# Fitting an antibody Fv to a Fusobacterium FMN-binding protein

This site on the Fusobacterium FMN-binding protein poses a mixed chemical problem. A helical stretch presents an arginine and several glutamines among small hydrophobic side chains, while neighbouring loops expose a phenylalanine, a lysine and bare peptide backbone. A binder has to cover the nonpolar patches while compensating the polar groups for the water they lose.

Target sequence: MKKIILIGLMLLWSLLSFAERKEASAMGFKDEIRVILDMQGGKIVSIEVQHRDPERVAGPAIQQLKQEILSKQSVDVDDIAGATATSQGLRQAVQKAMEK

Starting Fv: VH: EVQLVESGGGLVQPGGSLRLSCAASGFTFINFYMNWVRQAPGKGLEWVGEIFSLKLVTTTHYAESVKGRFTISRDDSKNSLYLQMNSLKTEDTAVYYCAREFLNLDPPVPEEARKMPWGQGTTVTVSS VL: DIVMTQTPLSLSVTPGQPASISCKSSQSLDDGYGDIFLNWVLQKPGQSPQRLIYEASNRDSGVPDRFSGSGSGTDFTLKISRVEAEDVGVYYCMQTLTPLTFGQGTKLEIK

Modelled complex:
């Protein structure tokens, strides 16, 4: 019934069926933070972030949190001191996007 | 007790290079902006550049007058900040300070973190 | 860059008299939520700079209460209610909203 080629196509489709693009928003410091997640096989592959929080504090904090969330595959990471509202907004937005 | 100590200043010819150090004690660089600020003889304070360090992220920014010539780095094993100065000009003659800065948008941080200590300065003279 | 403009650039004050220094920024230094990115720094003769005031009006630890800061938006003031001999030096306003910029400095001398 199934040839080696057919089995290979089924494995490829299984990998492709896990690929999704998800987005959500949550309140950051004074404005919403929007995230777009690229998902593959139930894992976050990349996180895009749109924000209007003050860049000198929020920019580095967002970069750090993105790396931690990607490494842990979880929003259960510490807030960045001095940028807790930005941190919570980003973590909440990622959590909401993952739940879709 | 928080302290910052700059070193590495000296006399150098135009076009030369020099590396300044800022040794920190009583804190580590994580979550702080570290700034280099200079003061030419008889002049005011001029910002040179900054480095911001988190656990995984490091960012730097430079004054337009030094961009492309100066580089800020850190060595966490020595708890030290560096300013590499290349292609020096007579206009770079100054006392160079390092200063710690905690930038806060949110609820209060500990009083110690909020302090802004400065080093004693190290003198750079660029002269033919 | 945010330009910081101080006036006056020089003050000569009789001991015990008040002093006032103005600082204007080229753009607003507050975020509309109570954060103000304006600081005052003093450099005494032969010394490193030291911060006196953060967030426009908060004194750093150990700063005498004769120093007071006020203002918001683009207009800020440092006042010394009674100048003492130890207050001589150069006073700078400094913003932290973007990479640091300083006013030109105000030299305070005893008359």
């Amino acid at each position: 019934m199934k040839k080696i080629i057919l089995i290979g196509l089924m494995l490829l489709w299984s990998l492709l069926s896990f690929a999704e693009r998800k987005e959500a928003s949550a309140m950051g410091f004074k404005d919403e933070i929007r995230v777009i997640l690229d998902m593959q096989g139930g894992k976050i592959v990349s996180i895009e972030v749109q924000h209007r929080d003050p860049e000198r504090v929020a920019g580095p904090a967002i970069q750090q949190l993105k790396q931690e969330i990607l490494s842990k595959q979880s929003v259960d990471v510490d807030d960045i001191a001095g940028a807790t509202a930005t941190s919570q907004g980003l973590r909440q937005a990622v959590q909401k996007a993952m739940e879709k | 007790e928080v302290q910052l100590v700059e070193s590495g200043g000296g006399l150098v010819q135009p076009g030369g290079s020099l590396r300044l150090s800022c040794a920190a004690s009583g804190f580590t660089f994580i979550n702080f902006y570290m700034n280099w600020v200079r003061q030419a003889p008889g002049k005011g304070l001029e910002w040179v550049g900054e480095i911001f360090s988190l656990k995984l992220v490091t960012t730097t920014h430079y004054a337009e007058s030094v961009k492309g010539r100066f580089t800020i780095s850190r060595d966490d094993s020595k708890n030290s900040l560096y300013l590499q100065m290349n292609s020096l000009k007579t206009e770079d003659t100054a006392v160079y300070y390092c200063a710690r800065e905690f930038l806060n948008l949110d609820p209060p941080v500990p009083e110690e973190a909020r302090k802004m200590p400065w080093g004693q300065g190290t003198t750079v003279t660029v002269s033919s | 860059d945010i330009v910081m403009t101080q006036t006056p650039l020089s003050l000569s004050v009789t001991p015990g008299q008040p002093a006032s220094i103005s600082c204007k920024s080229s753009q607003s230094l507050d975020d509309g939520y109570g954060d103000i990115f304006l600081n005052w720094v003093l450099q005494k003769p032969g010394q490193s700079p030291q911060r006196l005031i953060y967030e426009a009006s908060n004194r750093d630890s150990g700063v005498p209460d004769r120093f007071s800061g006020s203002g918001s938006g683009t207009d800020f003031t440092l006042k010394i209610s009674r100048v003492e001999a130890e207050d001589v030096g150069v006073y700078y306003c400094m913003q932290t909203l973007t990479p640091l910029t300083f006013g030109q400095g105000t030299k305070l001398e005893i008359k």

Numbering is sequential along each chain and follows no antibody scheme. Antibody residues are marked heavy-chain or light-chain, and unmarked residues belong to the target. All structures and binding outcomes here are computed, and none has been measured. Each mutant is built on, and compared with, the best design so far, called the baseline.

## Mutant 1

Aspartate goes in place of heavy-chain Asn35, which grazes Arg56, and glutamate in place of light-chain Asp35, which forms a salt bridge with Lys30. The predicted verdict is neutral, and neither is kept. The new aspartate stays marginal to Arg56, and the glutamate finds no steady partner. The Lys30 bridge may therefore be worth little, unless the two replacements offset each other.

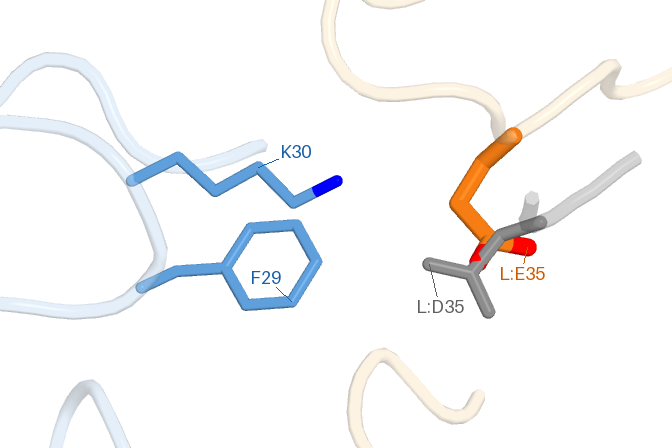
Glutamate (orange, new) in place of light-chain Asp35 (gray, old), with target residues Phe29 and Lys30 in blue. Each close-up shows one of several predicted models, with close polar atoms joined by dashes; the description keeps to bonds found in a majority of the models.

## Mutant 2

This mutant has phenylalanine in place of heavy-chain Leu54, which rests against Pro60, Gln64 and Ile80, and isoleucine in place of heavy-chain Leu103, which lies against Arg56 and Val57. With both made, the Fv is expected to bind worse, so the baseline stands. Both positions keep their partners, and the ring also reaches Ala61. The contacts do not explain the loss.

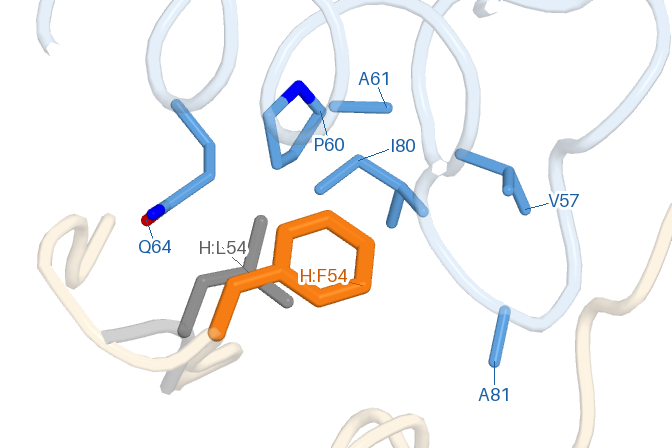
Phenylalanine in place of heavy-chain Leu54, with target Pro60, Ala61, Gln64 and Ile80.

## Mutant 3

Isoleucine in place of heavy-chain Leu103 now accompanies alanine in place of heavy-chain Tyr33, which leans on Arg56 and hydrogen-bonds to its backbone. The pair is predicted to reduce affinity and is dropped. Neither new residue holds Arg56, and heavy-chain Leu56 loses its backbone hydrogen bond to Gln64. Uncovering the arginine is a likely cause, though the blame cannot be divided.

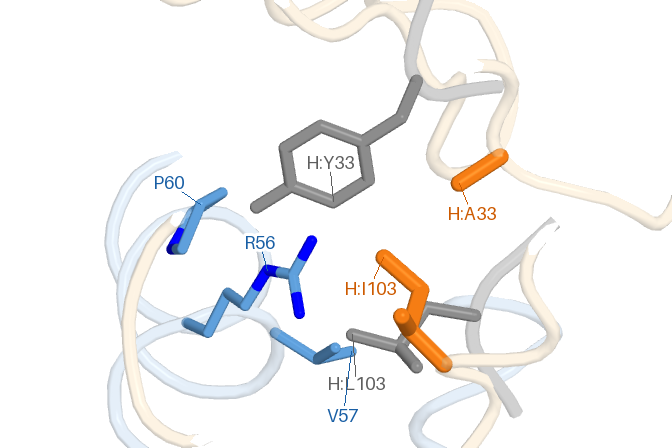
Isoleucine in place of heavy-chain Leu103 and alanine in place of heavy-chain Tyr33, with target Arg56, Val57 and Pro60.

## Mutant 4

Threonine goes in place of heavy-chain Asn104, which sits against Gly82 from CDR-H3. In the prediction this seems to help, and it joins the baseline. The threonine only brushes Val57 and Gly82, but heavy-chain Asp106 gains a hydrogen bond to the Gly82 backbone while giving up its packing against Ala83. A compact, beta-branched residue may settle the loop so that its neighbours fit better.

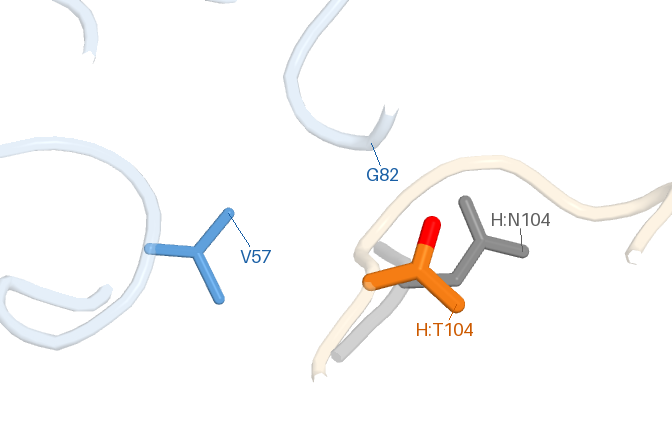
Threonine in place of heavy-chain Asn104, with target Val57 and Gly82.

## Mutant 5

In CDR-H2, proline goes in place of heavy-chain Lys55, which hardly reaches Gln64. The computed verdict is a gain, and the proline is carried forward. Its ring now lies against Gln64 on the target helix. Proline also restricts the backbone, so it may steady the loop that presents the adjacent hydrophobic side chains.

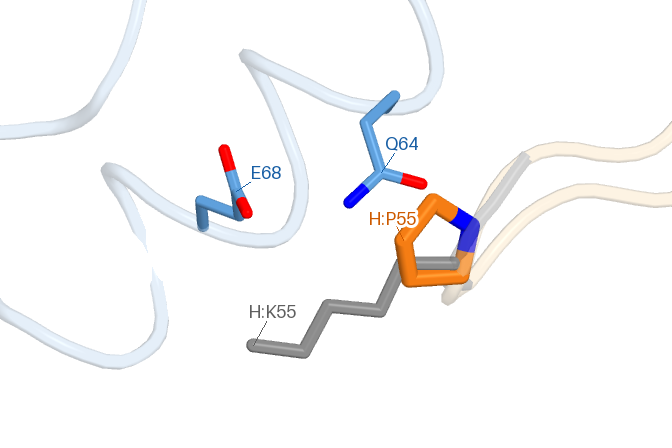
Proline in place of heavy-chain Lys55, with target Gln64 and Glu68.

## Mutant 6

Leucine goes in place of heavy-chain Thr104, which skims Val57 and Gly82. If this replacement is made, the Fv is predicted to bind worse, so threonine stays. Leucine does press against both residues, but heavy-chain Leu105 loses its packing with Phe29, Pro54 and Val57. The larger side chain appears to make its own contacts at the expense of its neighbour's.

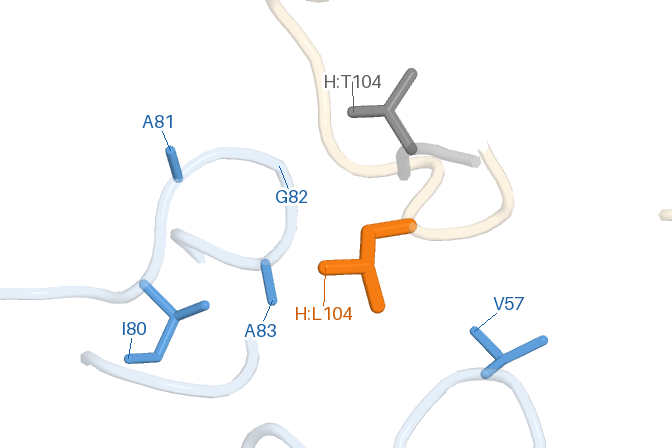
Leucine in place of heavy-chain Thr104, with target Val57 and Ile80 through Ala83.

## Mutant 7

Serine goes in place of heavy-chain Asp106, which hydrogen-bonds to the backbone of Gly82, Ala83 and Thr84 and to the Thr84 side chain. With it comes isoleucine in place of light-chain Asp31, on the fringe of Phe29 and Pro54. The combination is modelled as affinity-neutral and is not kept.

The aspartate's network disappears, but serine meets Phe29, isoleucine covers Phe29 and Pro54, and heavy-chain Thr104 hydrogen-bonds to the Gly82 backbone. These gains plausibly balance the loss, so the aspartate cannot be assumed dispensable.

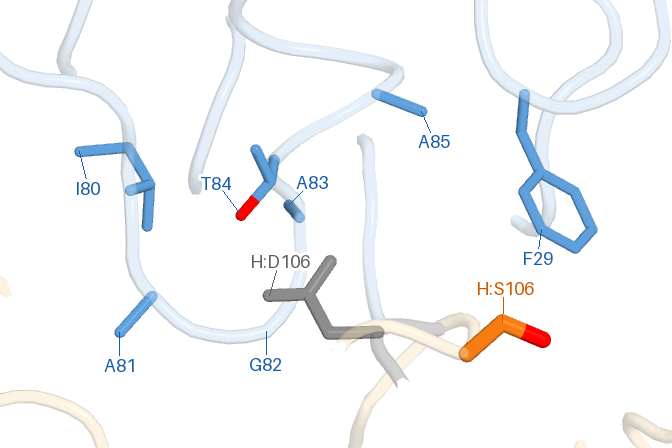
Serine in place of heavy-chain Asp106, with target Phe29 and Ile80 through Ala85.

## Mutant 8

Arginine goes in place of both heavy-chain Ile30, which has no steady target contact, and light-chain Pro99, which grazes Arg56. The pair seems to help predicted binding, and both enter the baseline. Neither arginine engages the target more than its predecessor. Elsewhere, light-chain Tyr33 picks up Pro54 and heavy-chain Leu103 lets go of Val57. These shifts do not clearly explain the gain, and neither arginine can be credited alone.

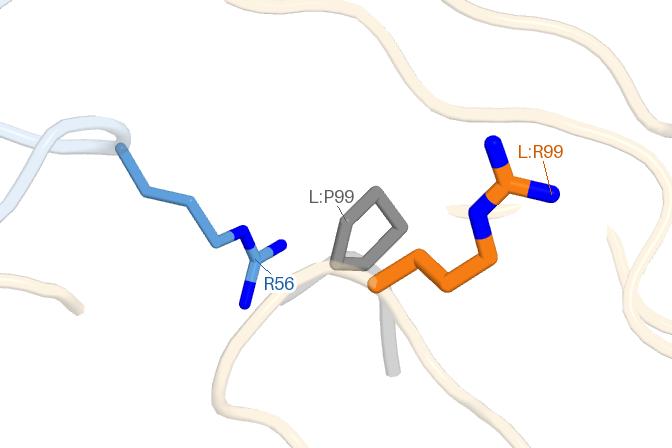
Arginine in place of light-chain Pro99, with target Arg56.

## Mutant 9

Lysine goes in place of heavy-chain Glu101, the CDR-H3 residue that forms a salt bridge with Arg56. The predicted verdict is a loss, and glutamate stays. The lysine makes no lasting contact with the target. The likely cost is the missing ion pair, perhaps compounded by a positive charge near the arginine.

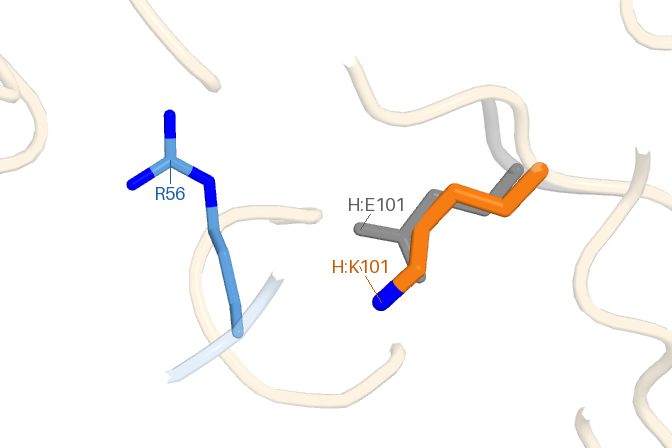
Lysine in place of heavy-chain Glu101, with target Arg56.

## Mutant 10

Isoleucine goes in place of heavy-chain Leu105, which nestles among Phe29, Pro54 and Val57 and shares a backbone hydrogen bond with Gly82. With this replacement the Fv is expected to bind worse, so leucine remains. Isoleucine keeps all those contacts, but light-chain Tyr33 comes away from Phe29 and Pro54. Branching closer to the backbone may disturb how the two chains share this patch.

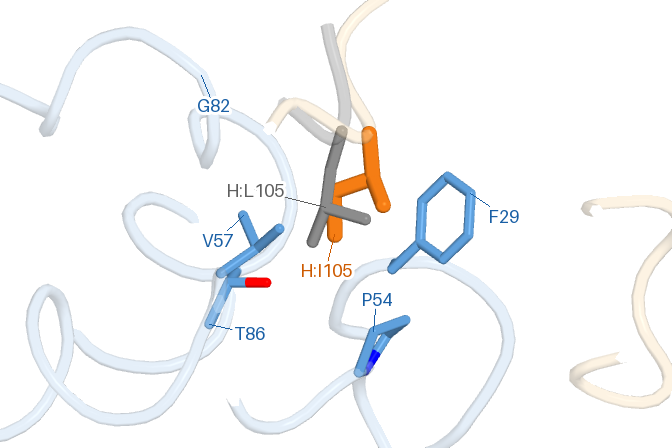
Isoleucine in place of heavy-chain Leu105, with target Phe29, Pro54, Val57 and Gly82.

## Mutant 11

Serine goes in place of heavy-chain Val57, which lies against Gln63 and Gln64, and glycine in place of heavy-chain Asp106, the partner of Gly82 through Thr84. The pair is predicted to reduce affinity sharply and is discarded. Neither new residue holds the target, and the pose shifts. Heavy-chain Tyr33 loses its hydrogen bond to Arg56, and heavy-chain Leu54 leaves Pro60 and Gln64. Removing two separate supports at once probably unseats the Fv.

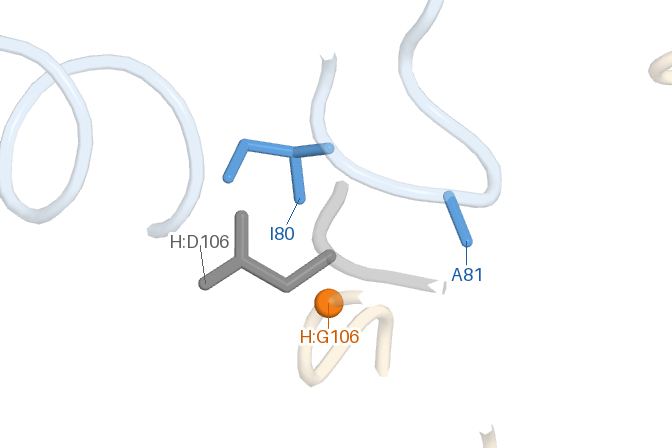
Glycine in place of heavy-chain Asp106, with the baseline superposed on the mutant's pose and target Ile80 and Ala81 drawn.

## Mutant 12

Phenylalanine goes in place of light-chain Tyr33, which covers Phe29, Lys30 and Pro54 and hydrogen-bonds to the target's Asp31 and the Arg52 backbone. This seems to do essentially nothing to predicted binding, and tyrosine is retained. Both hydrogen bonds vanish while the ring keeps its packing. The ring probably supplies most of the value, with the hydroxyl's bonds worth little more than bonds to water.

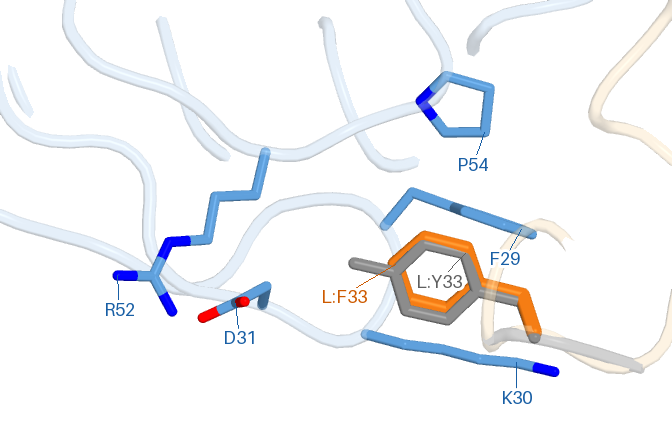
Phenylalanine in place of light-chain Tyr33, with target Phe29, Lys30, Asp31, Arg52 and Pro54.

## Mutant 13

Lysine returns in place of heavy-chain Pro55, which rests on Gln64, alongside histidine in place of heavy-chain Thr58, which has no steady partner. The computed verdict is a loss, and the baseline stands. The lysine's backbone hydrogen-bonds to Gln64 and the histidine stays unengaged, while heavy-chain contacts with Arg56, Gln67 and Ile80 are lost. This fits the preference for proline in mutant 5, though histidine may contribute.

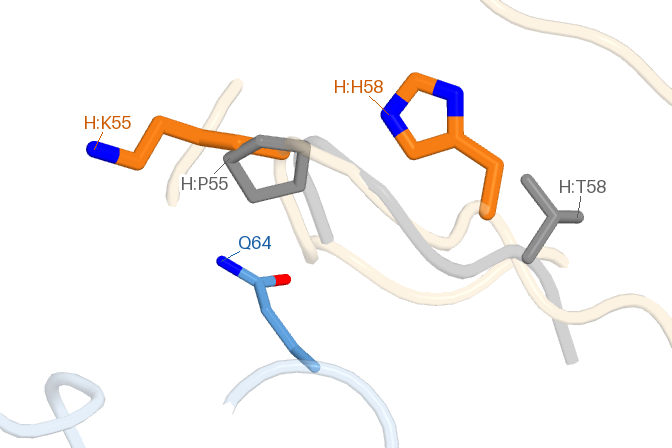
Lysine in place of heavy-chain Pro55 and histidine in place of heavy-chain Thr58, with target Gln64.

## Mutant 14

In CDR-L3, lysine goes in place of light-chain Arg99, which only brushes Arg56. If this replacement is made, the Fv is predicted to bind about equally well, so arginine stays. Lysine is just as peripheral and carries the same charge, which suggests that the guanidinium group has no special role here.

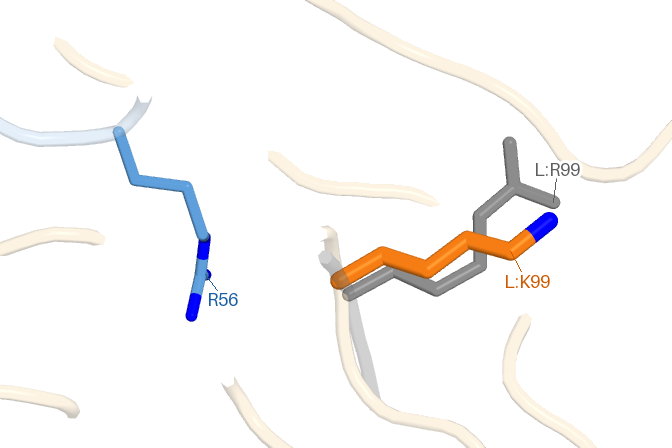
Lysine in place of light-chain Arg99, with target Arg56.

## Mutant 15

Asparagine goes in place of heavy-chain Leu56, which lies along Gln64 and Gln67 and hydrogen-bonds to Gln64 through its backbone. Glycine again goes in place of heavy-chain Asp106, opposite Gly82 through Thr84. The pair is modelled as strongly affinity-reducing and is dropped.

Asparagine adds a hydrogen bond to Gln64 but loses Gln67, and glycine merely grazes Phe29. The missing aspartate network, shared with mutant 11, is the leading suspect, although neither mutant isolates it.

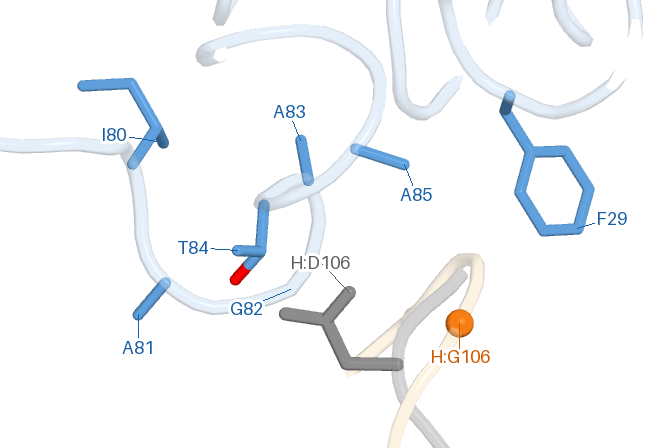
Glycine in place of heavy-chain Asp106, with target Phe29 and Ile80 through Ala85.

## Mutant 16

Asparagine goes in place of heavy-chain Leu54, which touches Pro60, Gln64 and Ile80, and threonine in place of light-chain Tyr33, whose ring covers Phe29, Lys30 and Pro54. Together they seem to hurt predicted binding, and neither is kept. Asparagine hydrogen-bonds to the Pro60 backbone but packs only against Gln64, while threonine retains only Phe29. The new polar bond probably cannot repay the nonpolar contact lost on both patches.

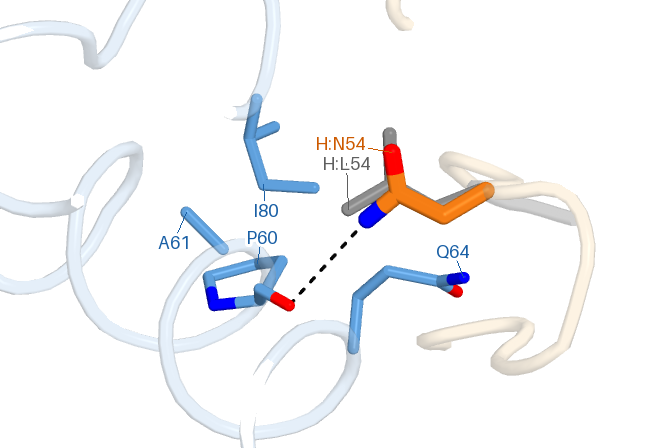
Asparagine in place of heavy-chain Leu54, with target Pro60, Ala61, Gln64 and Ile80.

## Mutant 17

Tyrosine goes in place of heavy-chain Glu101, a salt-bridge partner of Arg56. The predicted verdict is a loss, leaving the baseline unchanged. The new ring scarcely meets Arg56, and heavy-chain Tyr33 no longer packs against it. Since both a neutral and a positive side chain fall short, the carboxylate itself appears to matter.

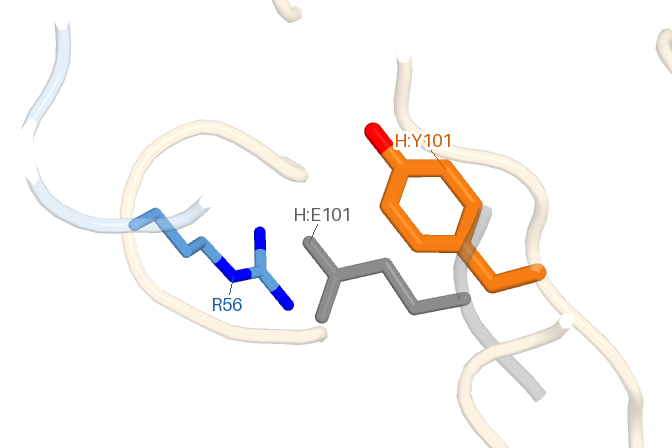
Tyrosine in place of heavy-chain Glu101, with target Arg56.

## Mutant 18

Leucine goes in place of both heavy-chain Tyr33, which holds Arg56 by packing and a hydrogen bond, and heavy-chain Phe52, which sits on Pro60. With both made, the Fv is expected to bind worse, so the aromatics stay. Contact with Pro60 survives, but heavy-chain Leu33 hardly reaches Arg56. As in mutant 3, this points to the missing tyrosine without isolating it.

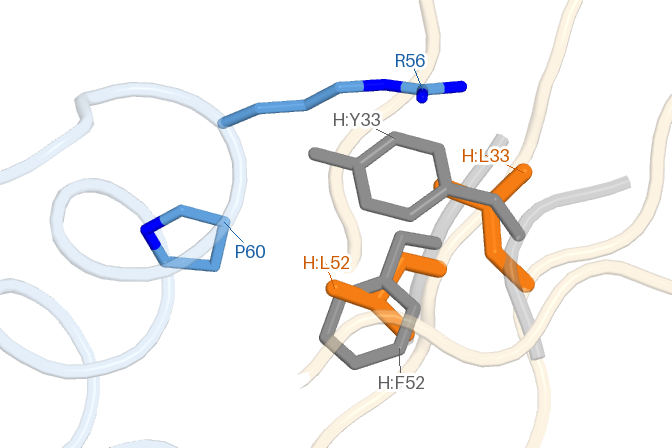
Leucine in place of heavy-chain Tyr33 and heavy-chain Phe52, with target Arg56 and Pro60.

## The best design and what the target asks of it

The best design is mutant 8, which differs from the start by heavy-chain Arg30, Pro55 and Thr104 and light-chain Arg99. It is predicted to bind far better than the starting Fv, and its interface is modelled with confidence.

Final Fv: VH: EVQLVESGGGLVQPGGSLRLSCAASGFTFRNFYMNWVRQAPGKGLEWVGEIFSLPLVTTTHYAESVKGRFTISRDDSKNSLYLQMNSLKTEDTAVYYCAREFLTLDPPVPEEARKMPWGQGTTVTVSS VL: DIVMTQTPLSLSVTPGQPASISCKSSQSLDDGYGDIFLNWVLQKPGQSPQRLIYEASNRDSGVPDRFSGSGSGTDFTLKISRVEAEDVGVYYCMQTLTRLTFGQGTKLEIK

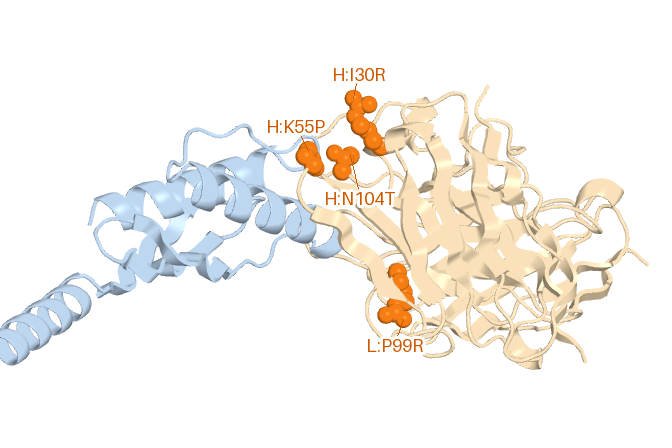
The final complex, with the target pale blue, the Fv pale orange and side chains that differ from the start as orange spheres.

Around Arg56, the predictions favor acidic and aromatic partners. Heavy-chain Glu50 and Glu101 form the salt bridges, though only the latter is tested, and heavy-chain Tyr33 adds a ring and a hydrogen bond. Along the helix from Pro60 to Gln67, they favor a nonpolar CDR-H2 face made of heavy-chain Phe52, Leu54, Pro55, Leu56 and Val57. Only the proline's contribution is isolated there.

At Gly82 through Thr84, the preference is for partners to the exposed backbone. Heavy-chain Asp106 supplies a carboxylate, and the compact heavy-chain Thr104 also hydrogen-bonds to Gly82 in the final model. The patch around Phe29 and Pro54 suits heavy-chain Leu105 beside either tyrosine or phenylalanine at light-chain position 33.

The predictions disfavor removing the acid at heavy-chain position 101, putting leucine's bulk at heavy-chain 104, or using isoleucine at heavy-chain 105. On the evidence of paired replacements, they also argue against trimming either chain's Tyr33 to a nonaromatic residue and, most strongly, against giving up heavy-chain Asp106 without compensating contacts.